# Mutating a minibinder against a Microbacterium conjugal transfer protein

The target is a conjugal transfer protein from Microbacterium, possibly a single domain of it. Its site combines a partly hydrophobic helix, an arginine- and lysine-bearing sheet, and neighboring loops.

Target sequence: MIRAEDVAATLERGRRNAEVRMTETVEVGTFKDDVDSDGAPIRVPVVTRYSGIGRIKYESLTLTDTDKSAQVVAVQRPLLSIPVTSPRLHDGDEVKVTASASDGLLVDRTYSVEGAPQAGQTTSHRYPLKELS

Starting binder, 86 residues: QEFEVDGYRVTVTEKVIDGVTYDVLIFEPLDEEEKKYSPYPSSLLVNISTGNPFDPESYRVYPDDTIVRYFEDENGNKTQIIERLR

Structure prediction before any mutation:
């Protein structure tokens, strides 16, 4: 018999599992152009909305039943997952990957949050991204 | 079976997929403002014998009001559930 405590424990386990997969460190907010002490262009934060762990995952949707998929086109699109305790991000926020334990090629990539979040919000907060660099 | 947990209304049902029995936990936010972040209820799929949760990876909605939810566990094992929204 499933009880409310069992549901709560399952949810907590799912959240911990999601956080284990958050092998990136990200900075999310608004940035502006500036220069460093040598005159080289840099981007500096204006508002930091979130700074912490996250996951950058490229989802690949493969169409396997053409009769059912008329409205969906296979597109590789990155998703950001951050803990459920983090503040809600805004459409157009910039995301910079500052470290990655799983894929060093992600470091220094930037994205913008694009569109509404998706289902699957109970174990992590997920946001579709658009690549900027 | 229905519960209120952590700001959600949670509905629990069972499904058998390829001989494996799962609990399907369906989460609807109680707070109307939170519903804008999830146009469809979120779900967790839990293997009854192991207690291992499958987190949703994605979903698709088709013109005939069918939704397919894709799940992946911590080890990369994948499964799916097909539902009619009607």
């Amino acid at each position: 018999m499933i009880r409310a405590e069992d549901v709560a424990a399952t949810l907590e386990r799912g959240r911990r599992n999601a956080e284990v997969r958050m092998t990136e460190t990200v900075e999310v907010g608004t940035f502006k152009d500036d220069v460093d002490s040598d005159g080289a262009p840099i981007r500096v934060p204006v508002v930091t909305r979130y700074s912490g762990i996250g996951r950058i995952k490229y989802e690949s949707l493969t169409l396997t039943d053409t009769d059912k998929s008329a409205q969906v086109v296979a597109v590789q699109r990155p998703l950001l997952s951050i803990p459920v305790t983090s503040p809600r991000l805004h459409d157009g926020d910039e995301v910079k990957v500052t470290a990655s334990a799983s894929d060093g090629l992600l470091v220094d990539r930037t994205y913008s949050v694009e569109g509404a979040p998706q289902a699957g919000q109970t174990t992590s907060h997920r946001y579709p991204l658009k690549e900027l660099s | 079976q229905e519960f209120e947990v952590d700001g959600y209304r949670v509905t629990v049902t069972e499904k058998v997929i390829d001989g494996v029995t799962y609990d399907v936990l369906i989460f609807e936010p109680l707070d109307e403002e939170e519903k804008k972040y999830s146009p469809y209820p979120s779900s967790l799929l839990v293997n009854i014998s192991t207690g291992n949760p499958f987190d949703p990876e994605s979903y698709r909605v088709y013109p005939d009001d069918t939704i397919v939810r894709y799940f992946e566990d911590e080890n990369g094992n994948k499964t799916q559930i097909i539902e009619r929204l009607r």

All structures and binding changes here came from computer prediction, with nothing measured. Each mutant was made from, and compared with, the best design so far, called the reference.

## S58Y and Y59K

On binder strand 5, S58 grazed target E59, and Y59 rested against target A119. The predicted effect was negative. Neither replacement held a contact, the binder shifted, and its D55 lost bonds to target R21 and T123. Losing the aromatic packing may have unsettled the strand.

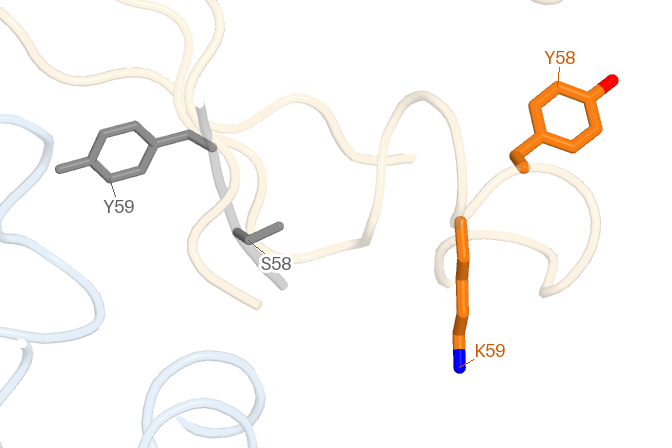
S58Y and Y59K, with the old binder overlaid on the new pose; close-ups show old side chains gray, new ones orange and target residues, when near enough, blue. These views use one predicted model apiece and draw its polar contacts as dashes; only those that persist from model to model count as bonds in the text.

## S38N, G51D and P53L

Binder loop residue S38 skimmed target A119 and Q121. On strand 5, the G51 backbone hydrogen-bonded to target R13, while P53 touched T10 and R13. With a positive predicted effect, this mutant became the reference. N38 packed against Q121, L53 stayed on R13, and D51 added a salt bridge to that arginine, plausibly contributing to the shared gain.

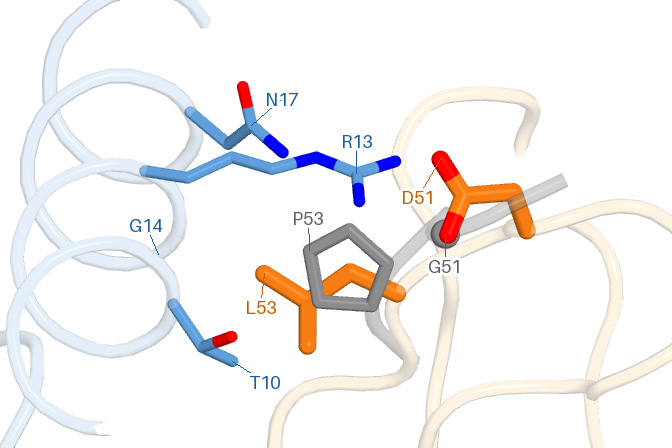
P53L and G51D beside target T10, R13 and N17.

## D55E, E57V and Y70Q

On strand 5, D55 paired with target R21 and R126, and E57 with K57; Y70 on strand 6 brushed target D65. The predicted effect was neutral, leaving the reference unchanged. E55 kept both salt bridges, V57 merely packed against K57, and Q70 bonded to the target's S60 backbone. Gains and losses may have cancelled.

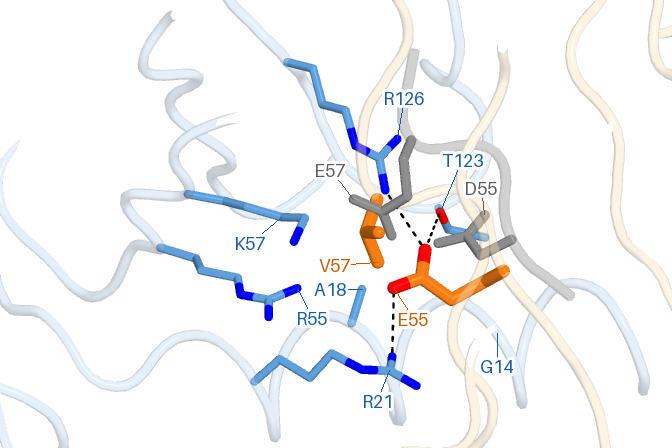
D55E and E57V near target R21, K57 and R126.

## L25N, Y37Q and Y59K

L25 on strand 3 contacted target V7 and T10, helical Y37 met R88 and P117, and Y59 met Q118. The predicted effect was strongly negative. No reliable binding arrangement emerged, so contacts cannot explain it, though all three mutations removed nonpolar surface.

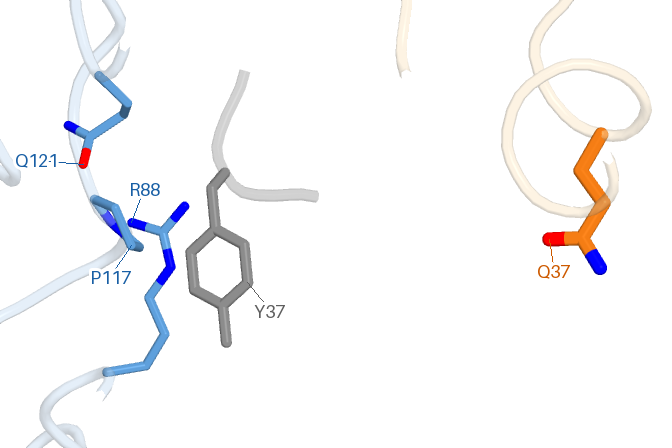
Y37Q overlaid on the earlier pose, near target R88, P117 and Q121.

## S58D, D73V and K78R

S58 and strand 6 residue D73 lightly touched target E59 and R21, respectively; K78 on strand 7 sat near like-charged target K57. The prediction was negative. D58 paired with target R55, but V73 and R78 held no contacts. The binder shifted and lost its E57 bridge to K57, perhaps outweighing the new pair.

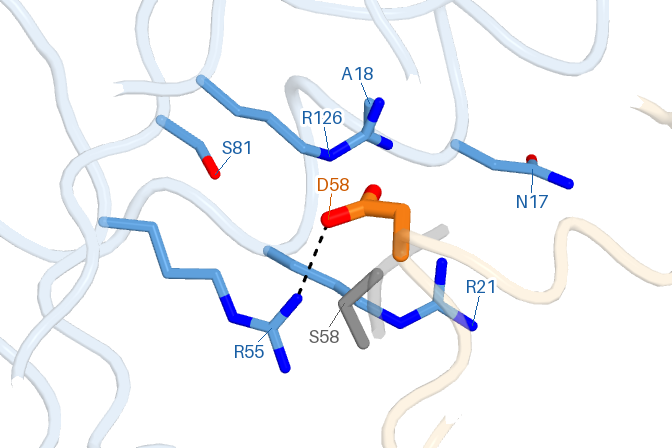
S58D near target R21, R55 and R126, with the old binder overlaid on the new pose.

## D6Y, L53Y and S58A

Binder loop residue D6 formed a salt bridge with target R15, L53 lay against R13, and S58 grazed E59. A large negative effect was predicted. Y6 reached target A8, L11 and E12, Y53 met T10 and G14, and A58 had no partner. Aromatic packing apparently could not replace the original contacts.

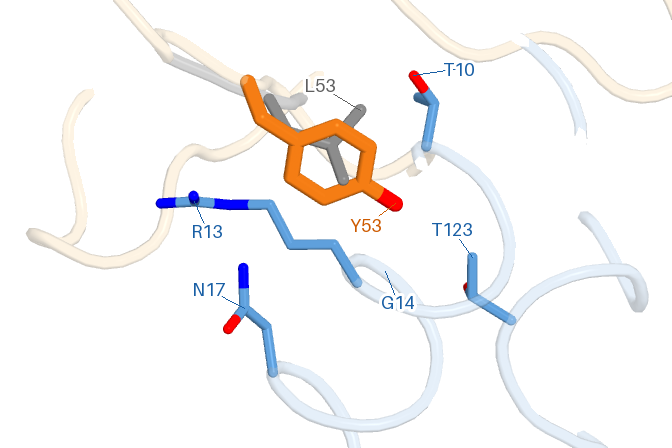
L53Y beside target T10, R13 and G14.

## P56H and Y70Q

P56 on strand 5 touched target G120 and bonded through its backbone to R126; Y70 brushed D65. The predicted effect was positive, and both mutations were kept. In a shifted pose, H56 hydrogen-bonded to target E59 and R126, while Q70 packed against L61. Histidine can donate and accept hydrogen bonds, which may suit this mixed-charge patch, although its contribution was not isolated.

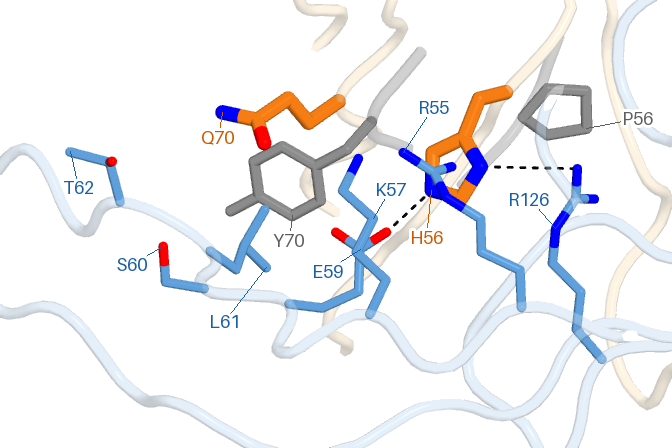
P56H and Y70Q among target E59, L61 and R126.

## Y37Q, D55Q and Q70W

Y37 lay against target R88 and Y127, D55 paired with R21, and Q70 touched L61. The prediction came out strongly negative. Q37 lost contact, Q55 made hydrogen bonds but no salt bridge, and W70 met target T64. Removing both a ring and a charge was probably costly.

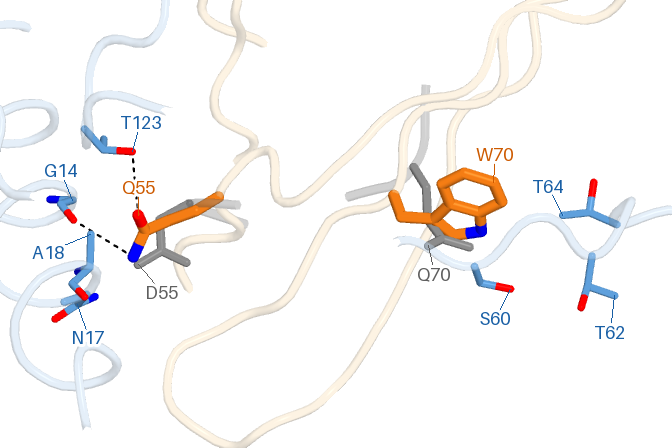
D55Q and Q70W near target G14, T64 and T123.

## D55E and H56L

Besides pairing with target R21, D55 bonded to N17 and T123; H56 engaged E59 and R126. Their replacement had a negative predicted effect. E55 retained the R21 bridge, but L56 offered only a backbone bond to R126, suggesting that histidine's polar ring mattered.

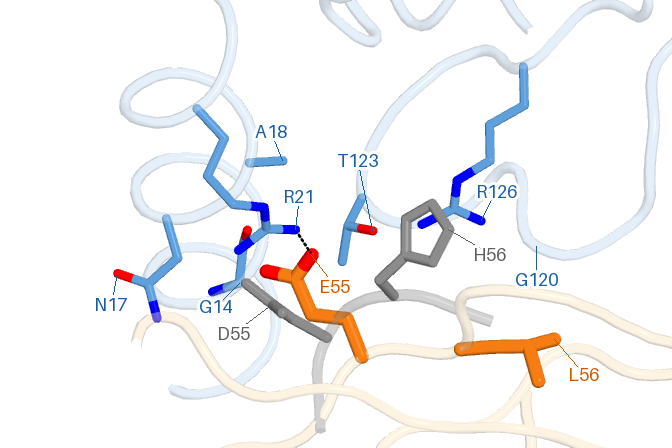
D55E and H56L beside target N17, R21 and R126.

## L44F and L53N

L44 on strand 4 rested on target T123, and L53 on T10 and R13. The computed effect was large and negative. F44 added target L11, but N53 scarcely reached R13, and binder D51 lost its backbone bond there. Added bulk, lost nonpolar packing or both may have disturbed the fit.

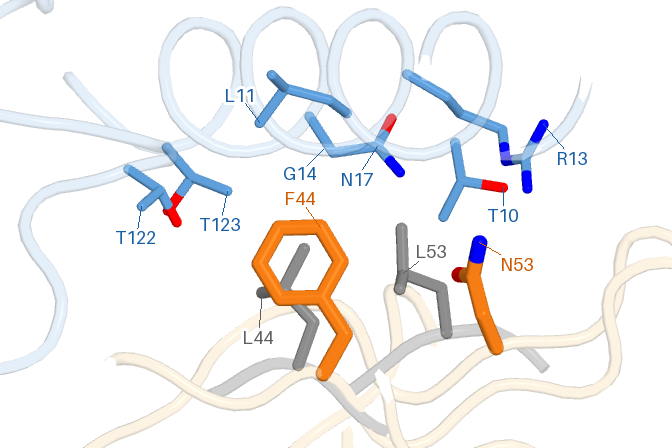
L44F and L53N near target L11, R13 and T123.

## Q1V and E74I

The binder's first residue, Q1, hydrogen-bonded to the target's I2 backbone, and loop residue E74 to target N17. This pair was predicted to have a negative effect. V1 had no stable partner and I74 only packed against N17. Neither side chain can hydrogen-bond, a possible cause.

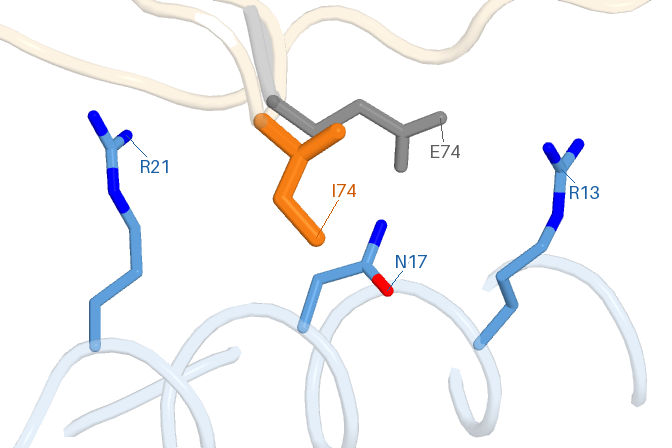
E74I beside target R13, N17 and R21.

## E34V and N52T

Helical E34 formed a salt bridge with target R88, while N52 on strand 5 skimmed R13. The predicted effect was sharply negative. Neither new residue maintained contact, and the missing charge pair seems the likeliest reason.

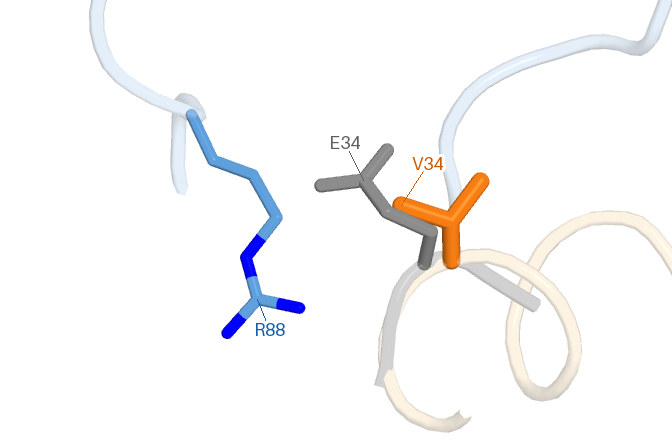
E34V beside target R88.

## L25V and E34N

L25 touched target T10, and E34 paired with R88. Here the prediction was negative. V25 only grazed target I2, N34 hardly reached R88, and binder F3 lost target I2 and R3. Both replacements were probably too short, and asparagine also lacks charge.

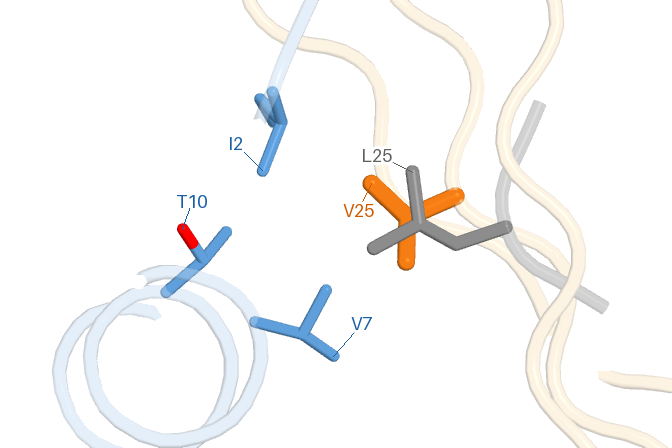
L25V near target I2, V7 and T10.

## D55E and E57L

D55 paired with target R21, while E57 packed against G120 and shared a backbone hydrogen bond with it. A negative effect was predicted. E55 added a bridge to target R126, but L57 left G120, and binder S42 lost G120 and Q121. A looser hold on that target loop may explain the result.

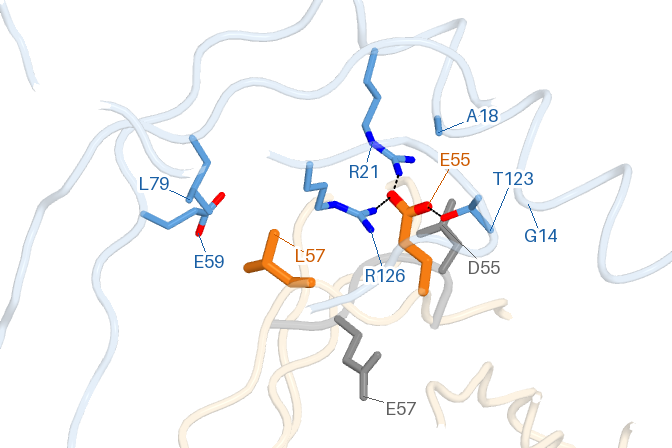
D55E and E57L among target R21, E59 and R126.

## Q1Y and L53Q

Q1 bonded to the target's I2 backbone, and L53 covered T10 and R13. The modelled effect was strongly negative. Y1 lost the bond and binder F3 slipped off target I2 and R3, whereas Q53 kept its packing and bonded to T10. These contacts only partly explain so large a decline.

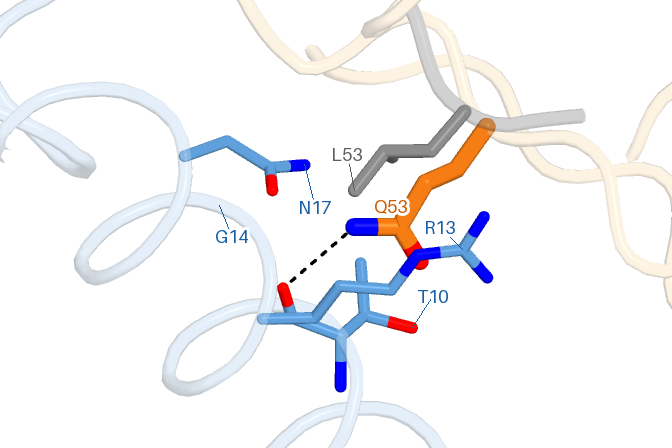
L53Q beside target T10, R13 and G14.

## Y37F and E57N

Y37 contacted target R88 and Y127, and E57 held G120. The predicted effect proved negative. F37 additionally reached target P117, Q121 and H125, but N57 made only glancing contacts. As with E57L, the lost backbone pairing may have mattered.

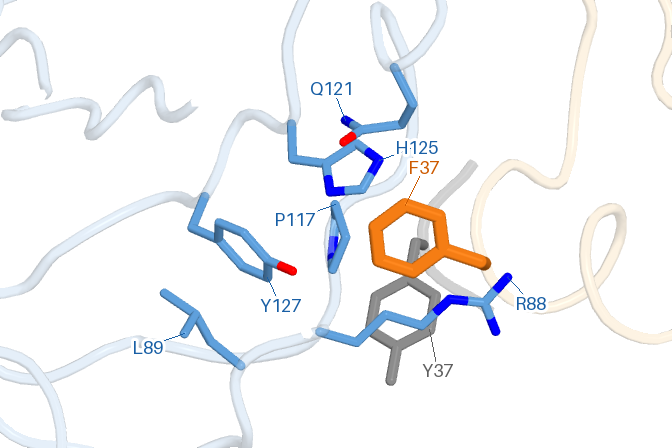
Y37F among target R88, P117, H125 and Y127.

## E74Q and K78E

E74 hydrogen-bonded to target N17, while K78 had no lasting contact. The prediction was positive, making this mutant the reference. Q74 only brushed N17 and R21, but E78 formed a salt bridge with target K57. Binder Q70 and Q80 also gained bonds to the target's S60 and T62 backbones. The charge reversal probably suited this basic patch, though it was not tested alone.

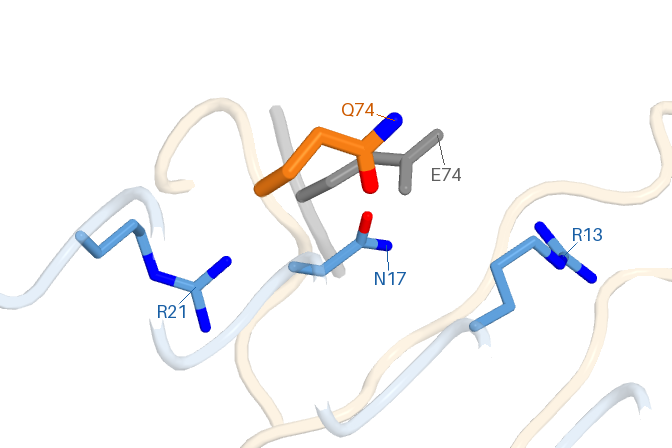
E74Q near target R13, N17 and R21.

## L25S, Y37W and E72L

L25 lay against target V7 and T10, Y37 touched R88, and E72 on strand 6 paired with R55 and K57. Together the mutations had a large negative predicted effect. The pose shifted and W37 packed broadly, but S25 lost contact and L72 formed no salt bridges, losses that likely outweighed the larger ring.

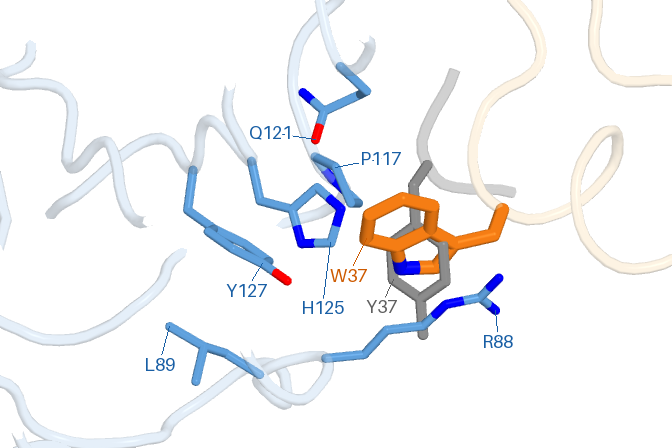
Y37W among target R88, P117, H125 and Y127.

## F3A and E34R

F3 on strand 1 covered target I2, R3, A4 and V7, and E34 paired with R88. The predicted effect was negative. A3 reached only A4, and R34 had no partner, consistent with reduced packing and an unsuitable charge opposite R88.

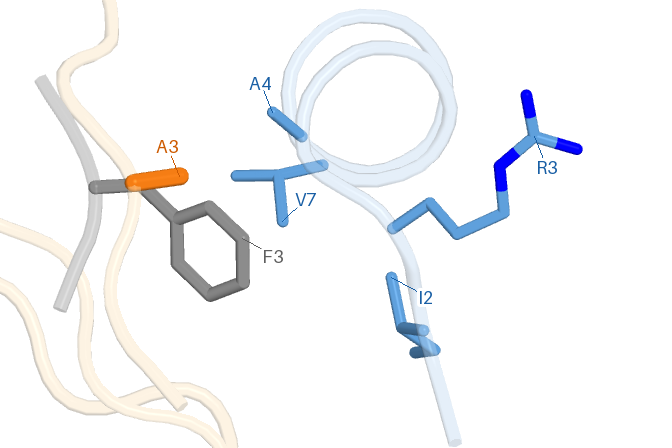
F3A beside target I2, R3, A4 and V7.

## The final design and the target's preferences

The best design carried S38N, G51D, P53L, P56H, Y70Q, E74Q and K78E. Relative to the start, their combined predicted effect was strongly positive, and the interface was modelled with confidence.

Final sequence: QEFEVDGYRVTVTEKVIDGVTYDVLIFEPLDEEEKKYNPYPSSLLVNISTDNLFDHESYRVYPDDTIVRQFEDQNGNETQIIERLR

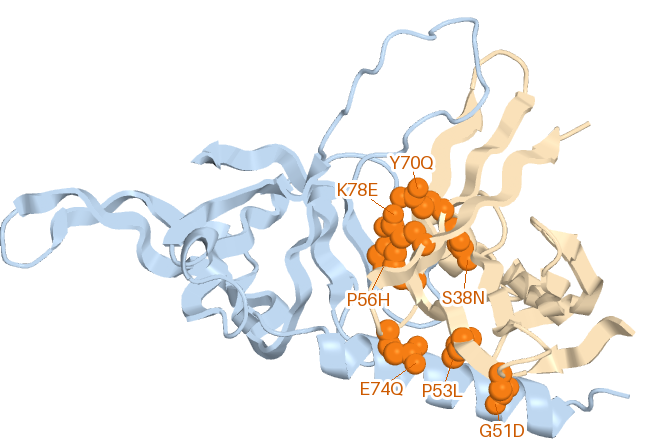
The final complex, with the target pale blue, the binder pale orange and mutated side chains as orange spheres.

The predictions favor nonpolar binder residues along the target helix, notably F3, L25, L44 and L53, and acidic residues facing the target's basic ones: D6 to R15, E34 to R88, D51 to R13, D55 to R21, E72 to R55 and K57, and E78 to K57. They also favor a hydrogen-bonding H56 at target E59 and R126, with binder E57 preserving the backbone pairing to G120.

Because mutations came in groups, these individual roles remain inferences. The predictions argue against removing those charges, shrinking the nonpolar residues or making them polar, and trading established contacts for extra aromatic bulk.